# Nanobody design against OHCU decarboxylase

The target is 2-oxo-4-hydroxy-4-carboxy-5-ureidoimidazoline (OHCU) decarboxylase, an enzyme of uric acid breakdown. The site lies mostly near its N-terminus, where loop segments adjoin a helix carrying both charged and hydrophobic side chains.

Target sequence: MADTINLAALNALPEEYFVRVLDGVFEHSPWVARGVAGQRPFTSVDMLHRAMIKCVQAAGHEAQLLLVRAHPELATKAAVSGGLTPESSSEQSGAGLDQCSSDEFATFMALNQAYREKFGFPFVLAVRGYDRAGIIEQFRRRLASTPGVEMAENLTQIYKIARLRLDDLILG

Starting binder, a 115-residue nanobody: QLQLVESGGGLVQAGGSMRLSCAASRNLEDLFMGWHRQAPGKQRELVAKIFGDDTGYADSVKGRFTISRDNTKNTVYLQMNSLKVEDTAVYYCAAFDRETLRLYWGQGTQVTVSS

Predicted complex (target, then binder):
Amino acid sequence: MADTINLAALNALPEEYFVRVLDGVFEHSPWVARGVAGQRPFTSVDMLHRAMIKCVQAAGHEAQLLLVRAHPELATKAAVSGGLTPESSSEQSGAGLDQCSSDEFATFMALNQAYREKFGFPFVLAVRGYDRAGIIEQFRRRLASTPGVEMAENLTQIYKIARLRLDDLILG
Amino acid sequence: QLQLVESGGGLVQAGGSMRLSCAASRNLEDLFMGWHRQAPGKQRELVAKIFGDDTGYADSVKGRFTISRDNTKNTVYLQMNSLKVEDTAVYYCAAFDRETLRLYWGQGTQVTVSS
């Protein structure tokens, strides 16, 4: 796993490397880190996190949809076998998603397909603190929602994921 | 743990060509590599970058400079063609290790383009 960096060191990096440090914070979306690099120095992780959220909010629906679509689905065998970023792999493994029973795996495959068919984007959940049953419960609850509500909820979950990743990455 | 040694700089006429080399003390597979330059009185700026097969260039050098690598020699190259006086600078090799979050610099090599 990657080491940590203190906030002062992060602020001092040339922009290209600032973006590389934050590469895993928003899934496959380096434009978010690039969009906030000019606002340095950040005096806290919270300030950095809020700036990144504002960058995503200002980017508009199309960019937000691409960001949501960049996130991996939960508990897929292909994703578990090497298709995830280190951050996503660690998060899903921490929730036990790499150890699903055959019935659980089939359940996740069906839920992922139903969600994708209904909404046109993947289900995103910050899984830290959930077990597999809890994740399934959240999945079933959110399947009953509407597209606009789910788009907003996915973005909220992405911001939570980003904050957890920033807290792991930035110490001091 | 990572040392970078640049070579290949010197004096060249405008319109000429020059190739810079950066030898790394370990393999390049996990390193984000780049060339930066610093002209007198200016800030250091990114010129070219390479990670795997993915490359990028500053607008001021696009079409004239080419970054490449040789993984068997742990070496990154900067081929500089159609050189201009404004390309005069100290050129630095940089390596960013994503796993350790460490940025390493070479000592630099002077490139002087005479008119």
């Amino acid at each position: 796993m990657a080491d940590t960096i203190n906030l002062a060191a992060l602020n001092a990096l040339p922009e290209e490397y600032f973006v590389r440090v934050l590469d895993g914070v928003f899934e496959h979306s380096p434009w978010v880190a690039r969009g906030v690099a000019g606002q340095r120095p950040f005096t806290s992780v919270d300030m950095l996190h809020r700036a990144m959220i504002k960058c995503v909010q200002a980017a508009g629906h199309e960019a937000q949809l691409l960001l949501v679509r960049a996130h991996p689905e939960l508990a897929t065998k292909a994703a578990v076998s090497g298709g995830l970023t280190p951050e996503s792999s660690s998060e899903q493994s921490g929730a036990g998603l790499d150890q699903c029973s055959s019935d659980e795996f089939a359940t996740f495959m069906a839920l992922n397909q139903a969600y994708r068919e209904k909404f046109g984007f993947p289900f995103v959940l910050a899984v830290r603190g959930y077990d597999r049953a809890g994740i399934i419960e959240q999945f079933r609850r959110r399947l009953a929602s509407t597209p606009g509500v789910e788009m907003a909820e996915n973005l909220t979950q992405i911001y939570k994921i980003a904050r957890l990743r920033l807290d792991d990455l930035i110490l001091g | 743990q990572l040392q970078l040694v640049e070579s290949g700089g010197g004096l060249v006429q405008a319109g000429g060509s020059m190739r810079l080399s950066c030898a790394a003390s370990r393999n390049l597979e996990d390193l984000f590599m780049g060339w930066h330059r610093q002209a007198p009185g200016k800030q250091r700026e990114l010129v070219a970058k390479i990670f795997g097969d993915d490359t990028g260039y500053a607008d001021s050098v696009k079409g004239r400079f080419t970054i490449s690598r040789d993984n068997t020699k742990n070496t990154v190259y900067l081929q500089m063609n159609s050189l201009k006086v404004e390309d005069t600078a100290v050129y630095y090799c940089a390596a960013f290790d994503r796993e350790t979050l460490r940025l390493y610099w070479g000592q630099g090599t002077q490139v002087t383009v005479s008119s």

Residues are numbered sequentially along each chain, not by an antibody scheme. Every structure here is a computer model, and every effect on binding is predicted from such models rather than measured. Each step mutates the parent, meaning the best design so far, and is compared with it.

In the starting model, binder Phe32, His36, Phe96 and Leu103 surround target Tyr17, with His36 hydrogen bonding to it. Binder Leu46 and Lys49 meet target Glu16, the lysine through a salt bridge.

## CDR3 and CDR1 along the helix and N-terminus

The first step mutates binder Arg98 to Leu in CDR3, and the predicted effect on affinity is strongly detrimental. The arginine forms a salt bridge with target Glu87, which leucine cannot do. Losing it may be the cause, but the mutant cannot be placed reliably on the target.

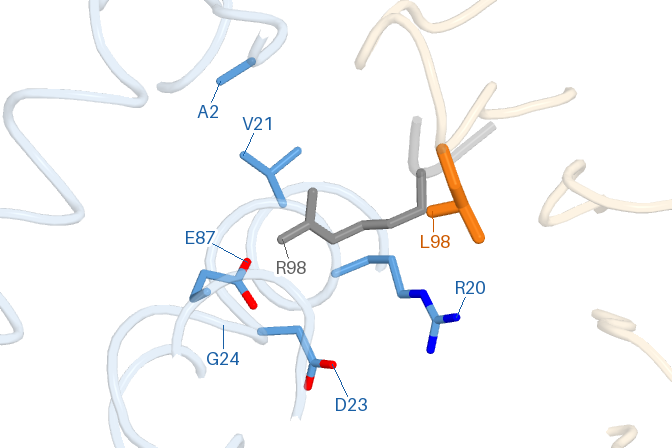
Arg98 to Leu near target Arg20, Asp23 and Glu87, with the old side chain gray, the new one orange and target residues blue. Here and below, any dashes link polar atoms that lie close in one sampled model; the discussion ignores those that don't recur across predictions.

For Phe32 to Asn in CDR1, the model estimates greatly diminished binding. The phenyl ring rests against target Glu16, Tyr17 and Arg20. The mutant's position is uncertain, but a small polar amide is probably a poor substitute for a ring that covers a tyrosine and the carbon stems of two charged residues.

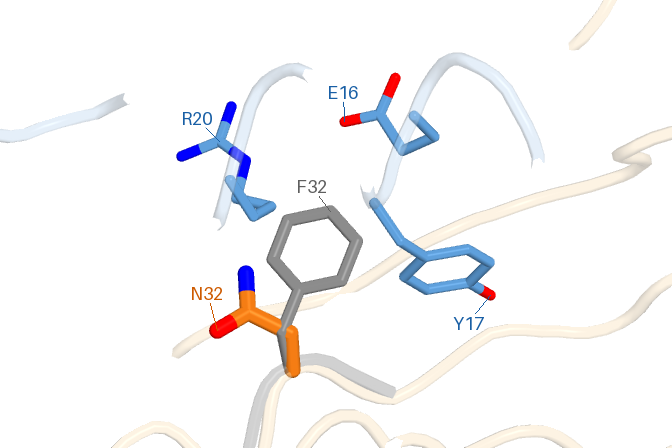
Phe32 to Asn, laid onto the parent's pose, with target Glu16, Tyr17 and Arg20.

Introduced into the parent, Leu101 to Arg in CDR3 produces a predicted loss in binding. The leucine lies against target Asp3, Thr4, Ile5 and Val21. No dependable pose emerges for the mutant, though a bulky charged group plausibly suits the hydrophobic Ile5 and Val21 poorly.

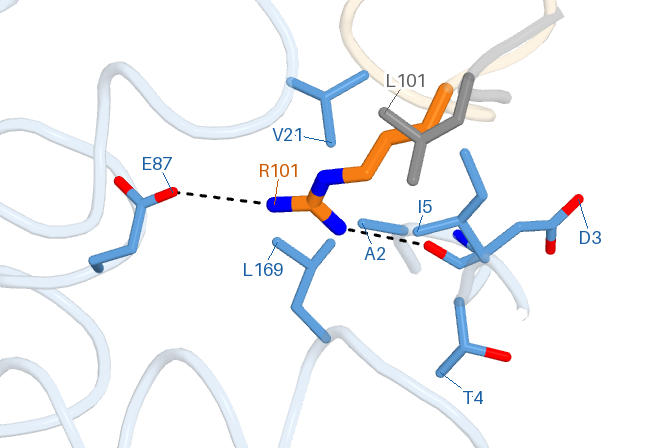
Leu101 to Arg among target Asp3, Thr4, Ile5 and Val21.

Leu101 to Asn comes paired with Leu103 to Trp, also in CDR3, and the expected effect on affinity is strongly detrimental. In the parent, Leu101 covers target Ile5 and its neighbors, while Leu103 fits against target Leu13, Pro14 and Tyr17. Tryptophan may be too large there, but with two changes and no trustworthy pose, neither can be singled out.

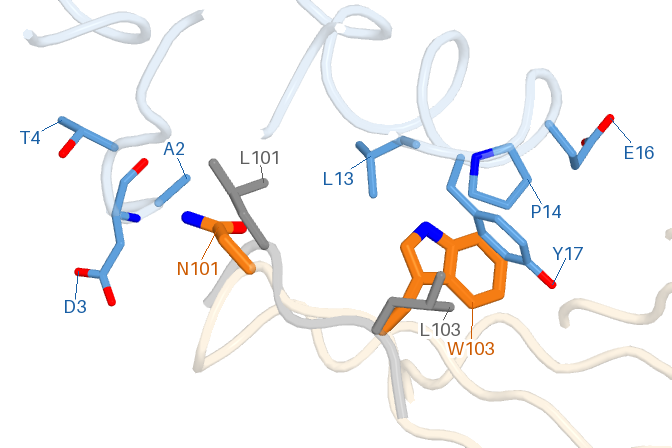
Leu101 to Asn and Leu103 to Trp, laid onto the parent's pose, with target Asp3, Leu13, Pro14 and Tyr17.

Leu101 to Asn is next paired with Glu99 to Lys, and the model estimates that the two boost binding. Binder Glu99 only grazes target Asp3, whereas Lys99 makes a backbone-to-backbone hydrogen bond with it. Binder Asn101 gives up much of the leucine's packing, keeps target Ile5, and also hydrogen bonds to the Asp3 backbone. Removing a negative charge beside that aspartate may help CDR3 settle against the N-terminal loop, although the credit belongs to the pair. The double mutant becomes the parent.

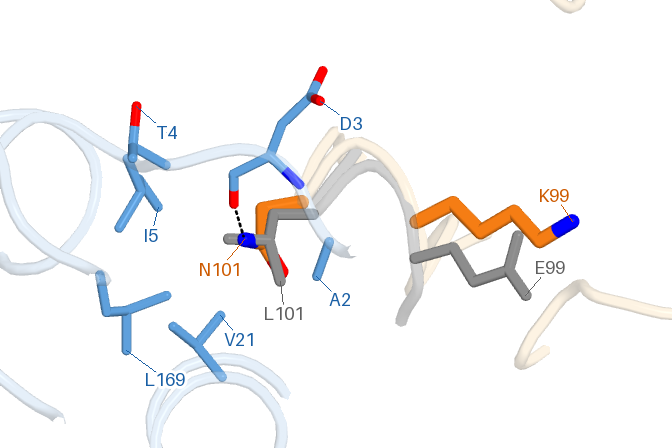
Glu99 to Lys and Leu101 to Asn beside target Asp3, Thr4, Ile5 and Val21.

## Around target Arg20 and Val21

Introduced together, Phe51 to Arg in CDR2 and Arg98 to Tyr produce a large predicted loss in binding. Binder Phe51 has no consistent contact, while Arg51 brings a positive charge close to target Arg20. Binder position 98 stays peripheral: arginine now only brushes target Ala2 and Asp23, and tyrosine Ala2 and Arg20. Charge repulsion is a plausible cause, but the step does not separate the mutations.

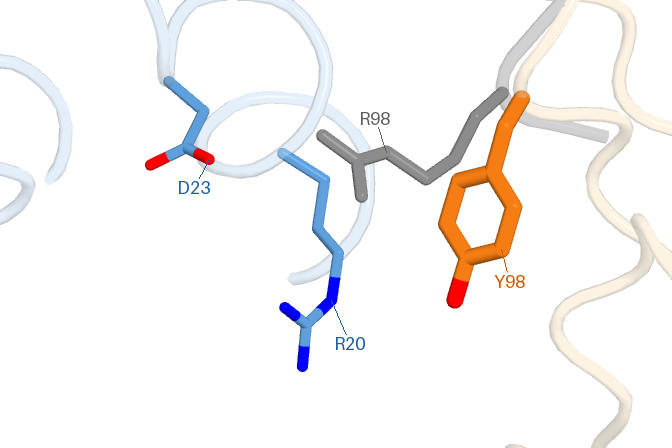
Arg98 to Tyr with target Arg20 and Asp23.

The predicted effect of Asn101 to Arg on affinity is detrimental. Arginine keeps the hydrogen bond to the target's Asp3 backbone and the contact with Ile5, and also reaches target Val21 and Leu169, so the contacts alone do not explain the loss. Arginine has now fared worse than both leucine and asparagine here, which suggests a cost to holding its charge among hydrophobic side chains.

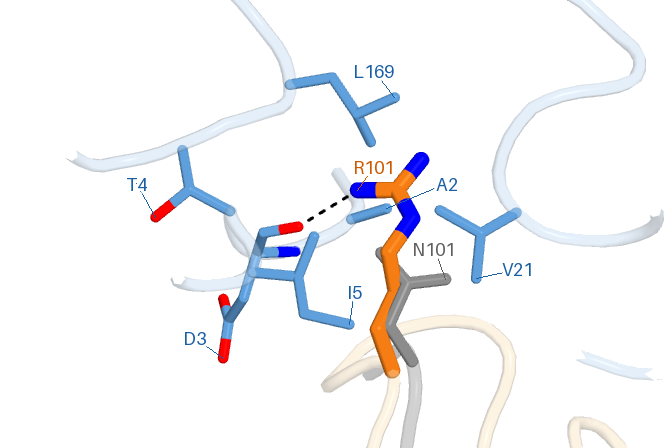
Asn101 to Arg with target Asp3, Ile5, Val21 and Leu169.

For Phe51 to Glu, the model estimates stronger binding. Where the ring had no lasting partner, glutamate lies against target Arg20 and forms a salt bridge with it. Binder Phe96 loses its own contact with that arginine, but the new charge pair appears to outweigh this. Glu51 is carried forward.

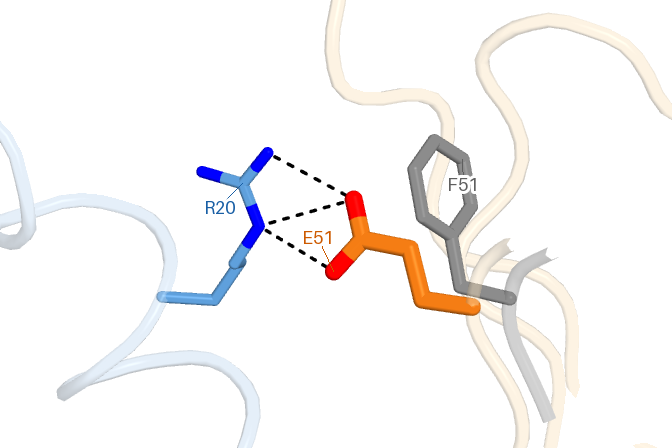
Phe51 to Glu next to target Arg20.

Introduced into this parent, Arg98 to Leu produces a predicted gain in binding. Binder Arg98 here presses against target Arg20, like charge beside like charge. Leucine keeps the packing without the repulsion, and binder Asn101 gains contact with target Val21. The same mutation was very costly in the starting design, where the arginine was modelled in a salt bridge with target Glu87, so its value seems to depend on what the arginine is doing in each parent. Leu98 is kept.

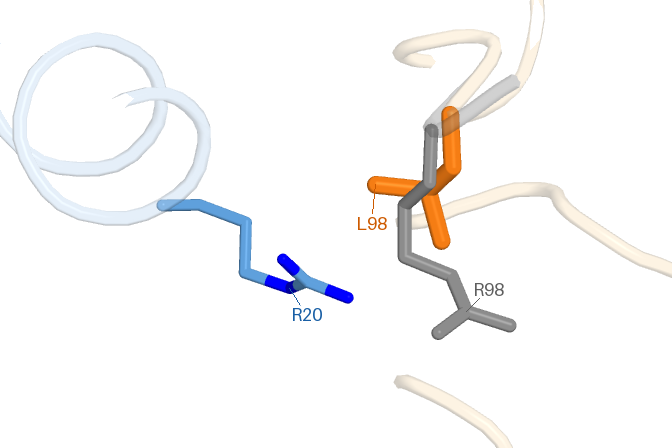
Arg98 to Leu next to target Arg20.

## The cluster around target Tyr17

The expected effect of Leu103 to Val on affinity is strongly detrimental. Leucine spans target Leu13, Pro14 and Tyr17, while valine, one carbon shorter, retains only Tyr17. Hydrophobic character is apparently not enough without the reach to cover the target's loop.

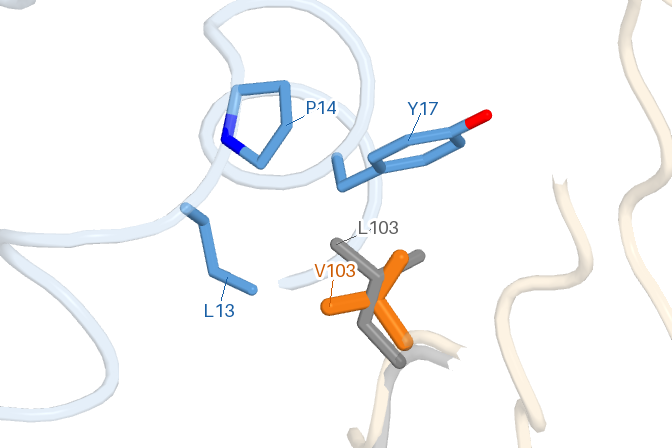
Leu103 to Val with target Leu13, Pro14 and Tyr17.

For Phe96 to Val in CDR3, the model estimates sharply diminished binding. The ring contacts target Leu13, Tyr17 and Val21, a largely hydrophobic patch. Valine probably leaves much of that space empty, though its complex is too uncertain to confirm this.

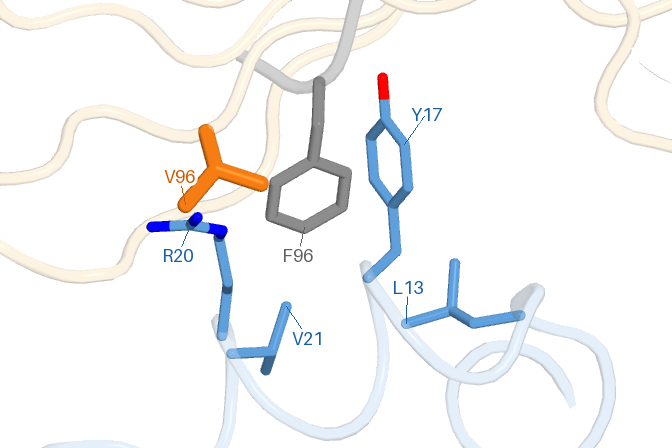
Phe96 to Val with target Leu13, Tyr17, Arg20 and Val21.

Introduced into the parent, Phe32 to Tyr produces a predicted loss in binding. Tyrosine keeps the ring's contacts with target Tyr17 and Arg20, and adds packing and a hydrogen bond to target Glu16. Elsewhere, binder Lys49 settles against Glu16 and away from target Arg34, and binder Asn101 gains a hydrogen bond to the target's Thr4 backbone. However, Asn101 loses target Val21, and binder Leu103 loses target Leu13. The hydroxyl may shift the interface so that new polar contacts come at the expense of more valuable packing.

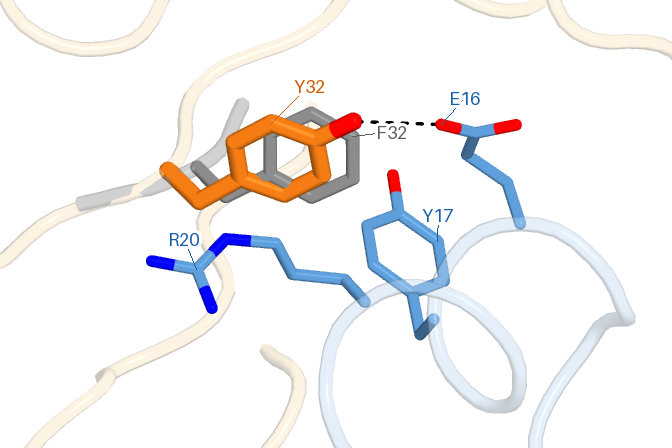
Phe32 to Tyr with target Glu16, Tyr17 and Arg20.

For Gly34 to Phe in CDR1, the predicted effect on affinity is strongly detrimental. The glycine only skims target Tyr17, and the mutant has no reliable placement. A faint contact need not mean spare room: the lack of a side chain may be what lets the tyrosine fit.

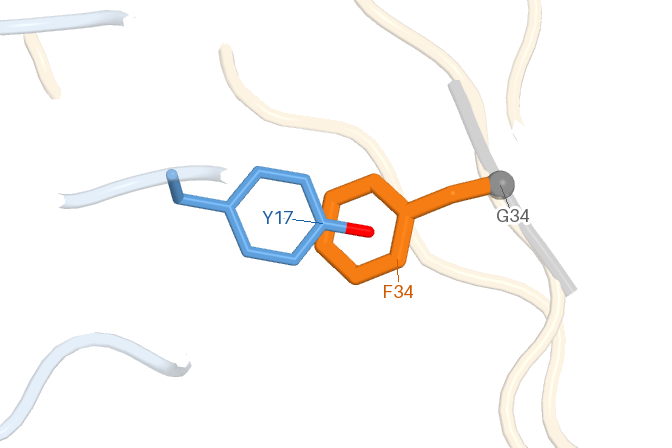
Gly34 to Phe, laid onto the parent's pose, with target Tyr17.

The model estimates that Ala94 to Tyr, at the base of CDR3, greatly diminishes binding. Alanine makes only slight contact with target Tyr17. The mutant's pose is unresolved, but a large ring here could likewise crowd the space that the target's tyrosine occupies.

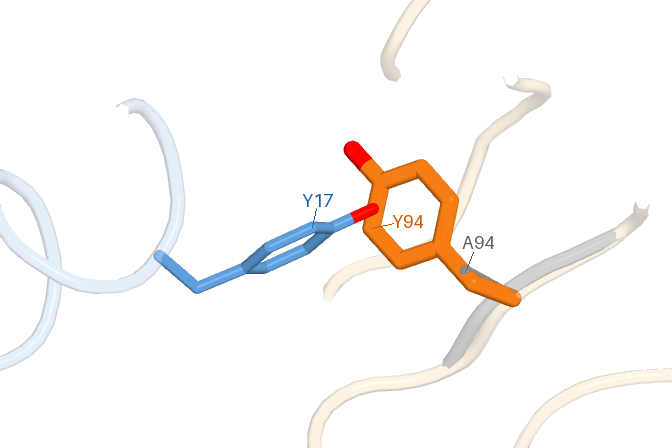
Ala94 to Tyr, laid onto the parent's pose, with target Tyr17.

Introduced into the parent, Leu103 to Gln produces a large predicted loss in binding. Glutamine has the length that valine lacks, but would present a polar amide to target Leu13, Pro14 and Tyr17, where leucine packs. Its actual contacts cannot be modelled with confidence. Together, the two results suggest that this position needs both reach and a nonpolar tip.

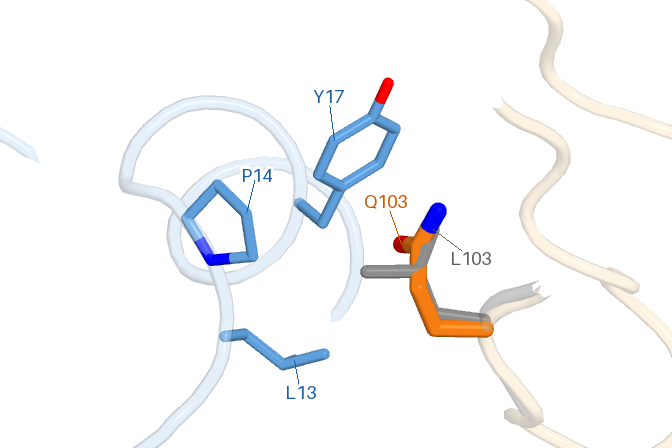
Leu103 to Gln, laid onto the parent's pose, with target Leu13, Pro14 and Tyr17.

## The N-terminal loop and the helix's charged residues

For Asn101 to Met, essentially no effect on affinity is expected. Asparagine hydrogen bonds to the target's Asp3 backbone and touches Ile5 and Val21. Methionine gives up the bond but lies along target Asp3, Thr4, Ile5 and Val21, so broader packing seems to compensate. The parent keeps Asn101.

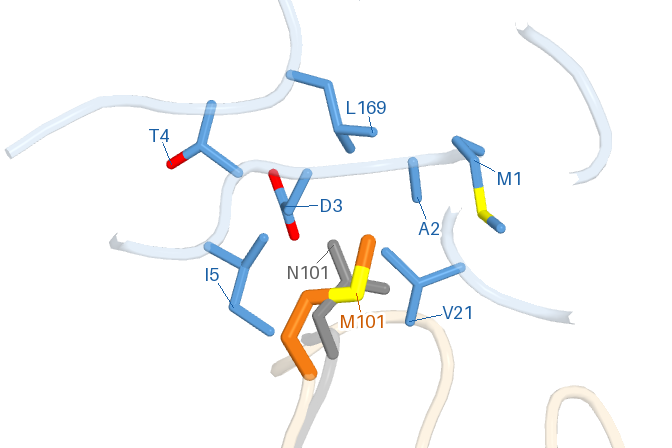
Asn101 to Met with target Asp3, Thr4, Ile5 and Val21.

The model estimates that Glu51 to Gln greatly diminishes binding. The salt bridge with target Arg20 becomes an ordinary hydrogen bond, and binder Asn101 loses contact with target Val21. Because glutamate and glutamine have nearly the same shape, the comparison points to the negative charge as the useful feature.

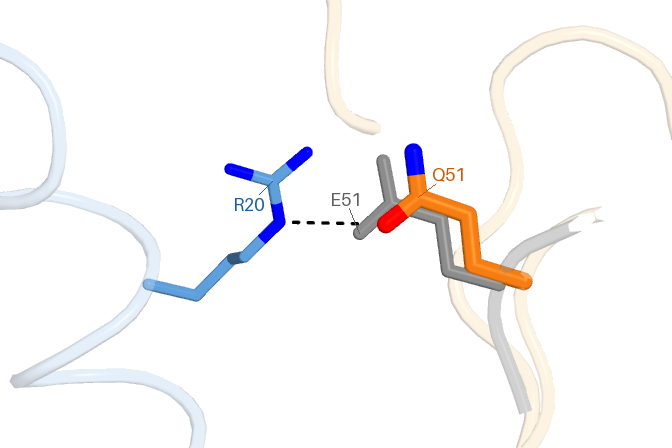
Glu51 to Gln next to target Arg20.

Introduced together, Phe32 to Ser and Thr100 to Ser produce a predicted loss in binding. Binder Ser32 holds none of the ring's contacts with target Tyr17 and Arg20, while position 100 in CDR3 only brushes target Asp3 and Thr4 with either side chain. Binder Lys49 is also no longer near the like charge of target Arg34. The missing ring is the likelier cause, though neither mutation is tested alone.

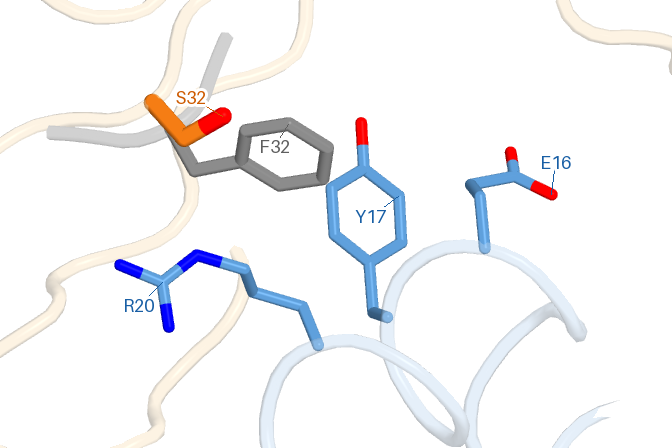
Phe32 to Ser with target Glu16, Tyr17 and Arg20.

## The whole interface

The best design carries Phe51 to Glu, Arg98 to Leu, Glu99 to Lys and Leu101 to Asn. It is predicted to bind far better than the starting nanobody, and its interface is modelled with confidence.

Final sequence: QLQLVESGGGLVQAGGSMRLSCAASRNLEDLFMGWHRQAPGKQRELVAKIEGDDTGYADSVKGRFTISRDNTKNTVYLQMNSLKVEDTAVYYCAAFDLKTNRLYWGQGTQVTVSS

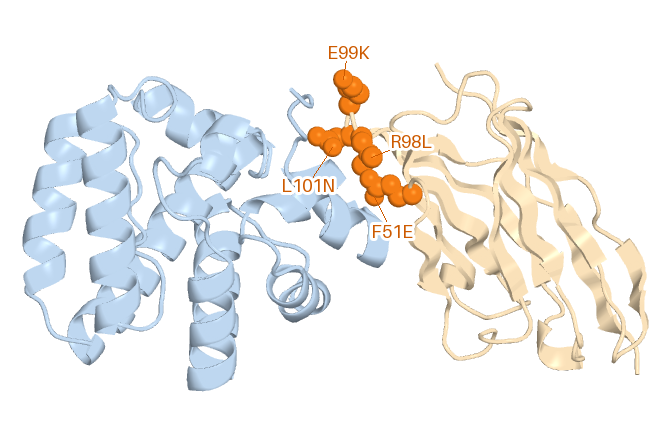
The final complex, with the target pale blue, the binder pale orange and the side chains that differ from the start as orange spheres.

The predictions favor a close-fitting, mostly hydrophobic cradle for target Tyr17. On the binder, that means phenylalanine at 32 and 96, leucine at 103, and small residues at 34 and 94. Binder His36 hydrogen bonds to the tyrosine, and Leu46 and Lys49 engage target Glu16, although no step tests these three.

At target Arg20, they favor a negative charge at binder position 51 and, alongside it, a nonpolar leucine at 98. Along the target's N-terminal loop, they favor binder Lys99 together with Asn101, both bonded to the Asp3 backbone, with methionine serving about equally well at 101.

The changes to avoid, by these predictions, are smaller or more polar side chains in the cradle, large rings at 34 or 94, arginine at 101, a neutral replacement for Glu51, and positive charge near target Arg20. An added hydrogen bond or contact is best judged together with what it displaces elsewhere in the interface.